The target was a DUF2808 domain-containing protein from Nostocales.

Target sequence: MKPLLLLFSLLSFDSMMDCCHYLPRYFHSQPSSHLQSKAVNKKVMIKVSLLSQENKLPPLGIPPQARRDIGFATVFISLENHQMKNQTVIIKKIEVRNVSDRKLQSFSFQPKRIELKPLENSVIDIHLTNKIGYAGKDRVKAIITYQIGEEVNKIESEAVEVDRH

Starting minibinder sequence: QERREERIQRQLNKLYKFMGEVMNSAQEEEEEEEEGELARLRRERLRRQLQEVRERFIRLLEERERQ

Nothing here was measured; every structure and every outcome was a computed prediction.

The first variant carried Glu28His, and in predicted binding it roughly matched the incumbent, the best design so far, which at this point was the starting sequence. Position 28 lay in the binder's first helix, and neither glutamate nor histidine kept up a contact with the target from there. The replacement was set aside.

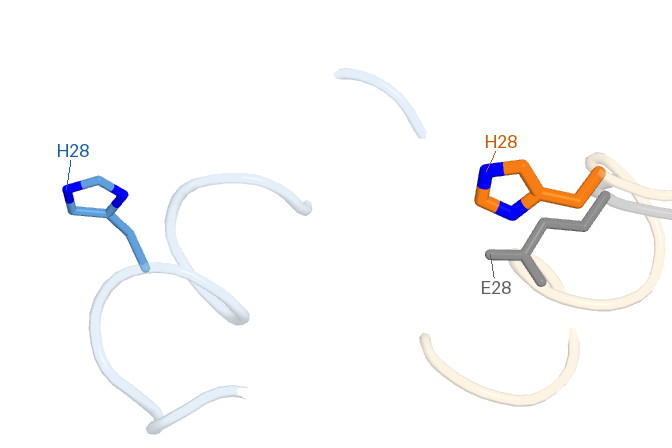
Glu28His on the binder, with the old side chain in gray, the new one in orange and the target's own His28 in blue. Here and below, any dashes link polar atoms that lie close in one sampled model; the discussion ignores those that don't recur across predictions.

Arg45Met, in the second helix, seemed to leave predicted affinity intact. The arginine had only brushed the target's Glu120, and the methionine found no lasting partner. Nearby, the binder's Arg42 picked up a hydrogen bond to the backbone of target Pro118, with no evident benefit. The incumbent stayed.

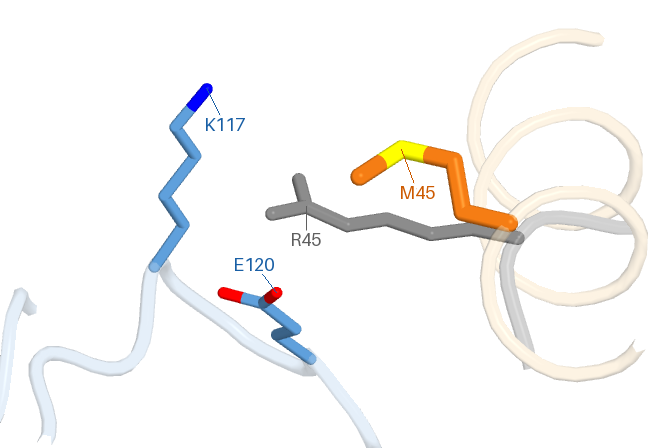
Arg45Met, with the target's Lys117 and Glu120.

Phe18Trp, when placed in the incumbent, shifted predicted binding sharply for the worse. From the first helix, the phenylalanine had nestled against Ser49, Phe76, Ser78 and Val123, all on the target's strands. With tryptophan, the binder could not be placed on the target with any confidence. The larger ring may not have fitted that space, though there was no reliable structure to confirm it.

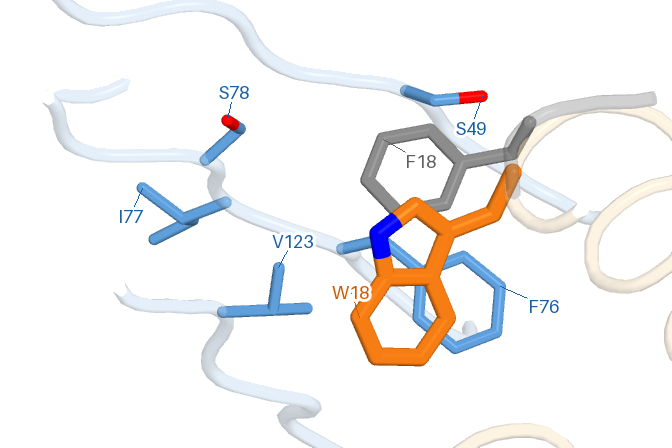
Phe18Trp laid onto the earlier design's pose, among target residues Ser49, Phe76, Ile77, Ser78 and Val123.

Benchmarked against the incumbent, the Gln11Met variant ranked higher for predicted binding. The glutamine, in the first helix, had hydrogen bonded to the target's Asp163; the methionine instead lay against both that residue and target Leu51. A flexible, nonpolar side chain plausibly suited the leucine better. However, the binder also moved, and its Arg47 gained a salt bridge to target Asp18, so the benefit may not have been purely local. This variant became the incumbent.

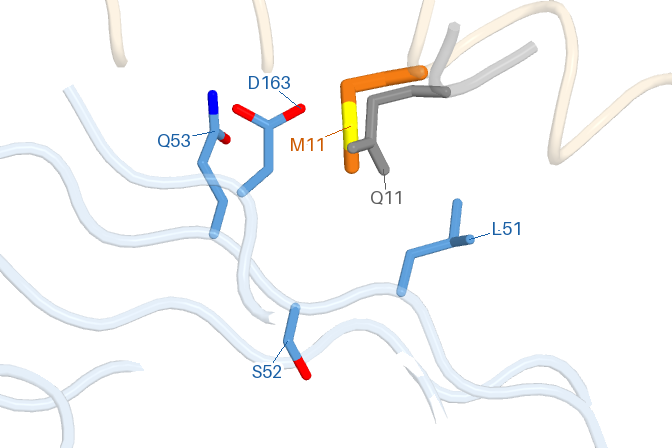
Gln11Met, with the target's Leu51, Ser52, Gln53 and Asp163.

For Leu60Ser, predicted affinity was essentially unaltered. The leucine, in the second helix, had rested on the target's His127, which the smaller serine scarcely reached. That packing apparently contributed little, a reminder that a visible contact need not be an important one. The incumbent kept its leucine.

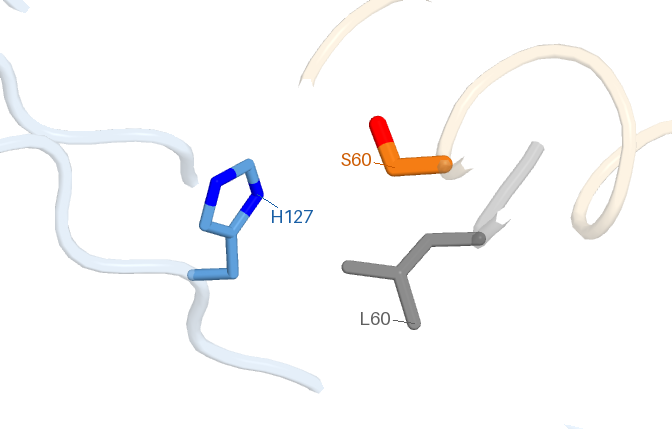
Leu60Ser beside the target's His127.

Set against the incumbent, Arg7His was predicted to underperform it. The arginine, early in the first helix, had leaned on the target's His165. The histidine kept that contact, added packing with target Gln53 and Asp163, and hydrogen bonded to Gln53. As the pose changed, binder Ser25 gained a hydrogen bond to target Lys47 and binder Arg45 met target Glu120, while binder Arg47 lost its salt bridge. The added contacts did not explain the decline, and Arg7 stayed.

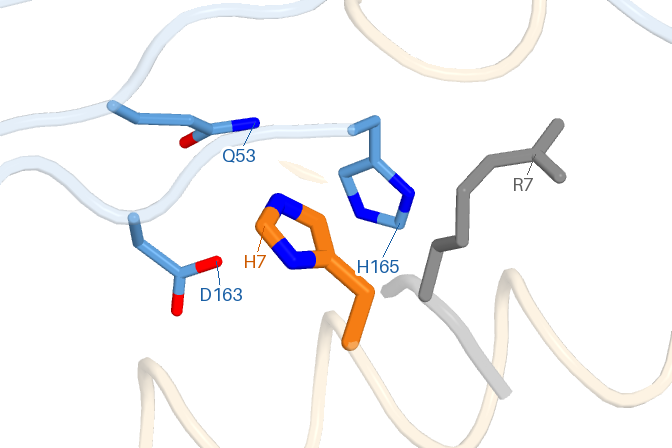
Arg7His, with the target's Gln53, Asp163 and His165.

Lys14Met appeared to preserve modelled affinity. Both side chains lay against the target's Leu51 from the first helix, suggesting that the lysine's hydrocarbon stretch already did what a methionine could. The binder shifted, bringing its Leu46 onto target Ser122 while its Met19 and Met23 left target Phe13 and Met17. The bridge from binder Arg47 to target Asp18 vanished here too, so it was probably dispensable. The variant was not kept.

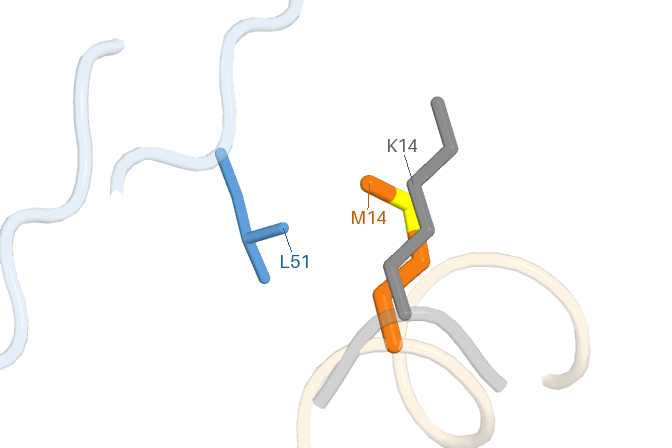
Lys14Met beside the target's Leu51.

Glu29Gln, introduced into the incumbent, shifted predicted binding favorably. This first-helix glutamate had hydrogen bonded to the target's His82 and Asn121, but it had also held a negative charge close to target Glu80. Glutamine, similar in shape but neutral, kept the bond to Asn121 and packed against His82. Relief of charge repulsion was the likeliest explanation. The new incumbent carried both Met11 and Gln29.

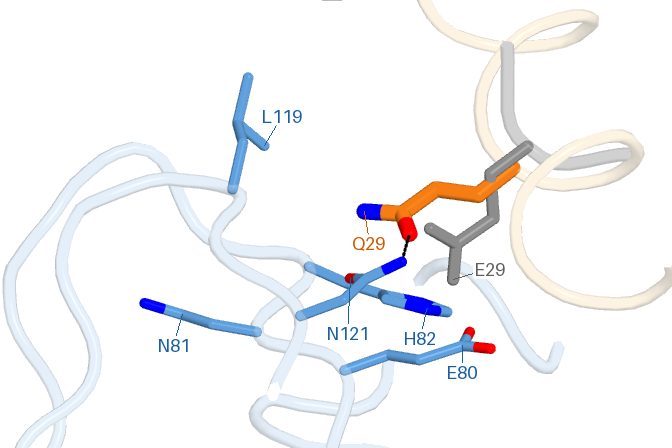
Glu29Gln, with the old binder laid onto the new pose, near target Glu80, Asn81, His82, Leu119 and Asn121.

Compared with that new incumbent, the Arg45Thr variant ranked about equally for computed binding. By now the binder's Arg45 formed a salt bridge with the target's Glu120, and threonine gave it up without finding another contact. Such bridges can be worth little when water competes for both charges, which may have been the case here. The incumbent stood.

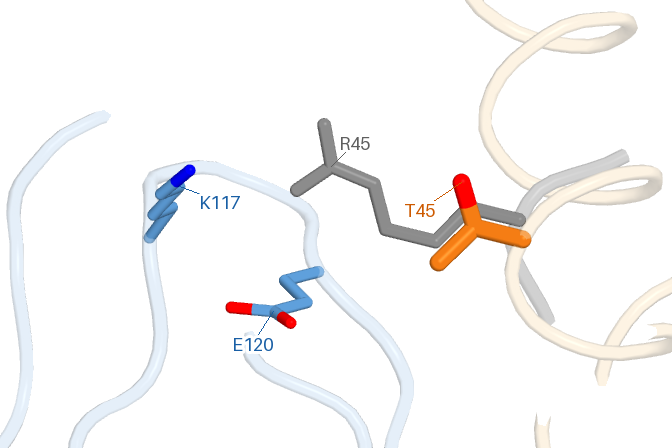
Arg45Thr, with the target's Lys117 and Glu120.

With Ile8Lys, predicted affinity was compromised. Neither the isoleucine nor the lysine made a persistent contact with the target from this spot in the first helix, although the binder settled differently after the replacement. The contacts offered no explanation for the loss, and Ile8 was retained.

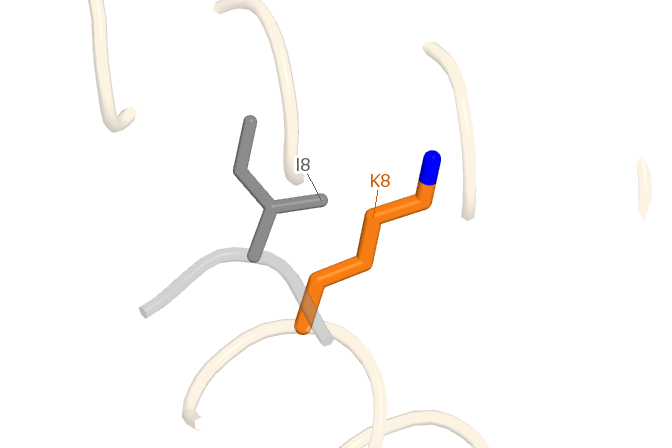
Ile8Lys, with no target residue close enough to be drawn.

Arg10Tyr was predicted to fall short of the incumbent. The arginine, in the first helix, had formed a salt bridge with the target's Asp163. Tyrosine lay against the same aspartate but brought no positive charge, and the binder's Gln29 also lost its packing with target His82. A neutral ring seemed a poor substitute for the charge pair.

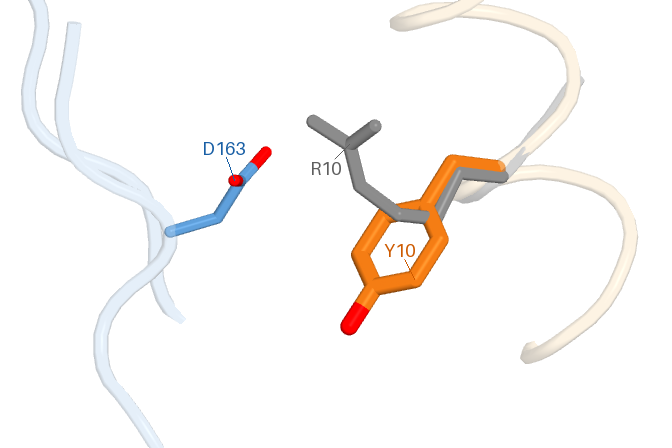
Arg10Tyr beside the target's Asp163.

Glu5Phe seemed to leave computed affinity much as it was. Near the start of the first helix, the glutamate had only grazed the target's Leu6, and the phenylalanine established no steady contact. Putting a hydrophobic ring in the neighborhood of a leucine did not extend the interface, and the replacement was dropped.

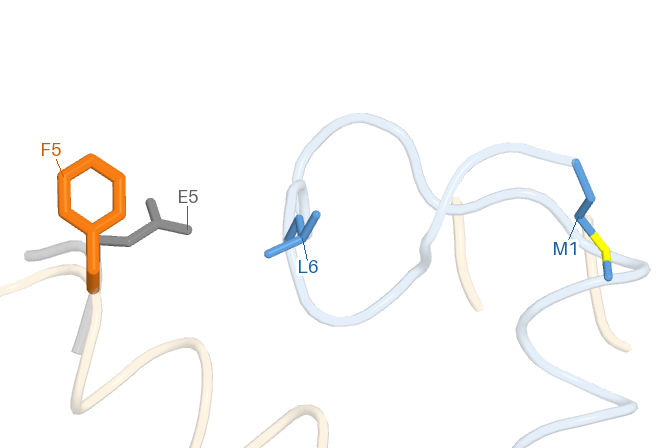
Glu5Phe, with the target's Met1 and Leu6.

Arg10His, when placed in the incumbent, moved predicted binding in an unfavorable direction. Histidine, shorter than arginine and mostly uncharged at neutral pH, hardly reached the target's Asp163. Two different replacements had now removed this salt bridge and both had fared worse, which pointed to a need for a long, positive side chain at binder position 10.

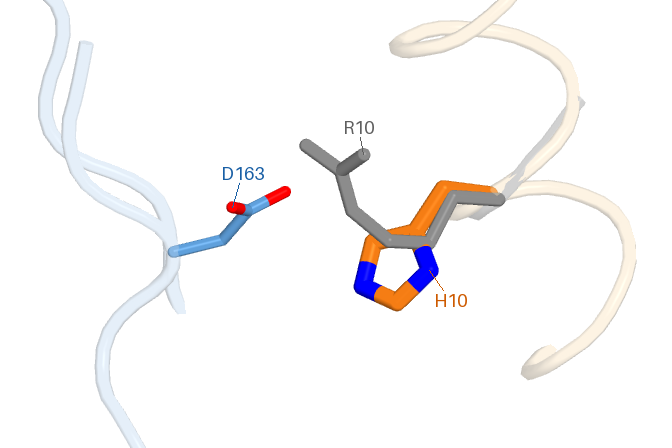
Arg10His beside the target's Asp163.

Benchmarked against the incumbent, the Arg47Glu variant ranked about level for predicted binding. In the incumbent, this second-helix arginine no longer bridged to the target's Asp18 and merely skimmed its Met17 and His21. The glutamate had no stable partner, the pose shifted, and binder Gln29 stopped packing against target His82. Since even a charge reversal was tolerated, the position probably mattered little. Nothing was carried forward.

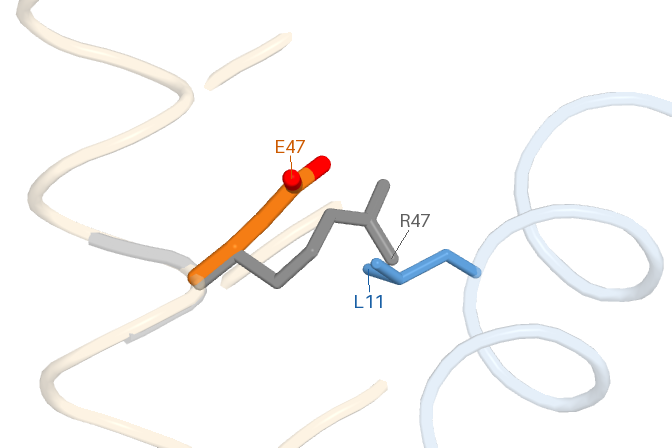
Arg47Glu, with the old binder laid onto the new pose and the target's Leu11 shown.

For Glu33Met, expected affinity was reduced. Both the glutamate and the methionine, late in the first helix, packed against Leu119 in a target loop. One might have thought a nonpolar side chain the better neighbor for a leucine, and the contacts did not reveal why it fared worse. Glu33 stayed in the binder.

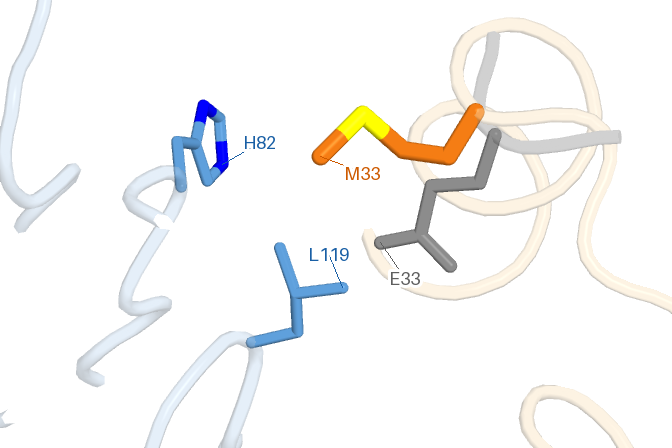
Glu33Met, with the target's His82 and Leu119.

Arg45Asn was predicted to stand about even with the incumbent. The salt bridge to the target's Glu120 gave way to glancing contacts with that residue and target Asn121. The binder moved, and its Gln49 gained hydrogen bonds to target Ser122 and the backbone of Asn121. Methionine, threonine and asparagine had all been tolerated here, but none displaced the arginine.

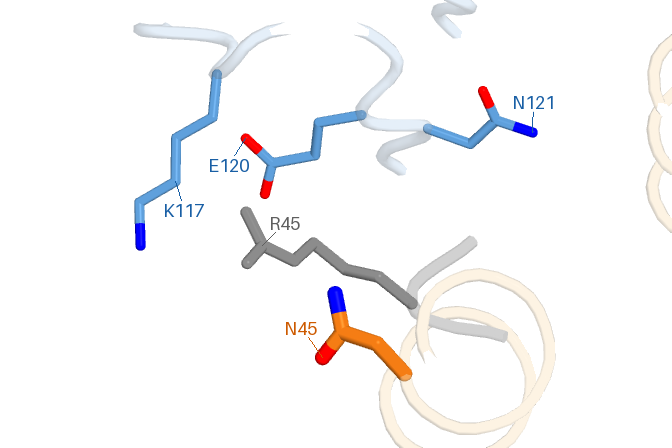
Arg45Asn, with the target's Lys117, Glu120 and Asn121.

Phe18Ser seemed to diminish predicted affinity severely. Where the ring had packed against the target's Ser49, Phe76, Ser78 and Val123, serine made only faint contact with Ser49. The binder's Phe57 also came away from target Phe76, and a new salt bridge from binder Lys14 to target Asp163 did not compensate. With both a larger and a smaller residue faring far worse, this site appeared to need a closely fitted hydrophobic group.

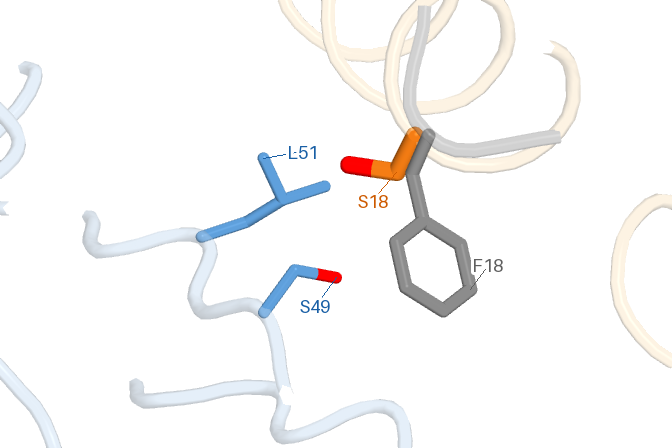
Phe18Ser, with the old binder laid onto the new pose, near the target's Ser49 and Leu51.

Gln29Asn, placed in the incumbent, left modelled binding about where it was. Glutamine had packed against the target's His82 and hydrogen bonded to its Asn121; the shorter asparagine bonded to target Glu80 and His82 instead. That two neutral amides did equally well through different contacts supported the idea that removing the negative charge was what had counted. The glutamine remained.

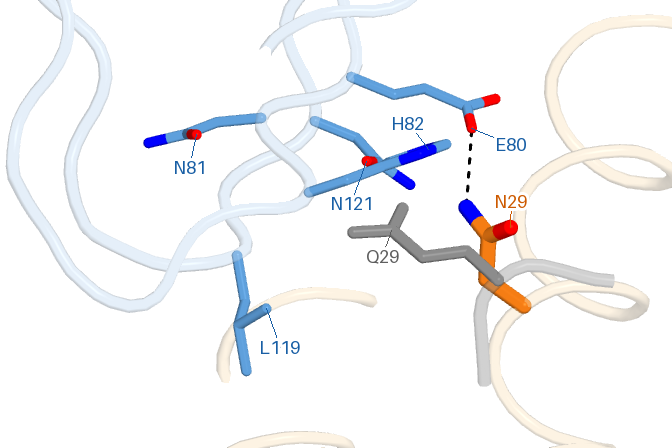
Gln29Asn among target residues Glu80, Asn81, His82, Leu119 and Asn121.

Compared with the incumbent, the Arg56Ala variant ranked lower for predicted binding. From the second helix, the arginine had formed a salt bridge with Asp125 on a target strand. Alanine, short and uncharged, came only just within reach of it, and added packing between binder Arg45 and target Glu120 did not make up the difference. This bridge seemed to be one that mattered.

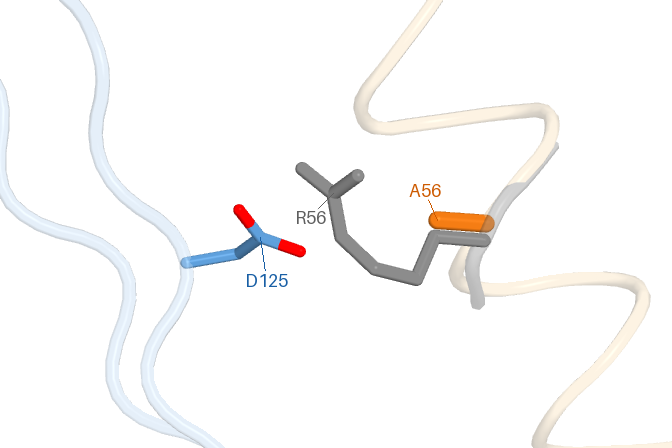
Arg56Ala beside the target's Asp125.

The best design overall was therefore Gln11Met+Glu29Gln. It ranked far above the start for predicted binding, and its interface was modelled with confidence.

Final sequence: QERREERIQRMLNKLYKFMGEVMNSAQEQEEEEEEGELARLRRERLRRQLQEVRERFIRLLEERERQ

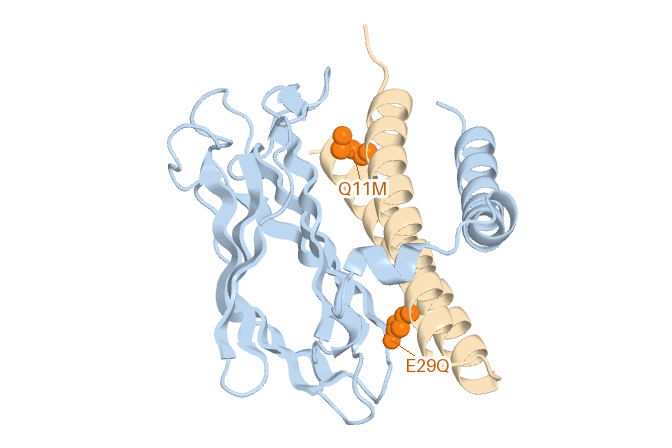
The whole final complex, with the target in pale blue, the binder in pale orange and the side chains changed by Gln11Met+Glu29Gln as orange spheres.

So what did this target want from a binder? Above all, the predictions favored phenylalanine at binder position 18, fitted against the target's Ser49, Phe76, Ser78 and Val123. They favored a flexible, nonpolar methionine at position 11, which finally rested on target Gln53 and Asp163, and a neutral amide at position 29, near target Glu80. They also favored arginines at positions 10 and 56, paired with target Asp163 and Asp125, and, for less clear reasons, keeping the binder's Arg7, Ile8 and Glu33.

Other contacts, such as those of binder Leu15, Val53 and Phe57 around target Phe76, looked substantial but were never tested by replacement. Binder positions 5, 14, 28, 45, 47 and 60 tolerated what was tried, with no predicted gain. What the predictions argued against was a much larger or smaller residue at position 18, a negative charge beside the target's Glu80, and the loss of either arginine that paired with a target aspartate.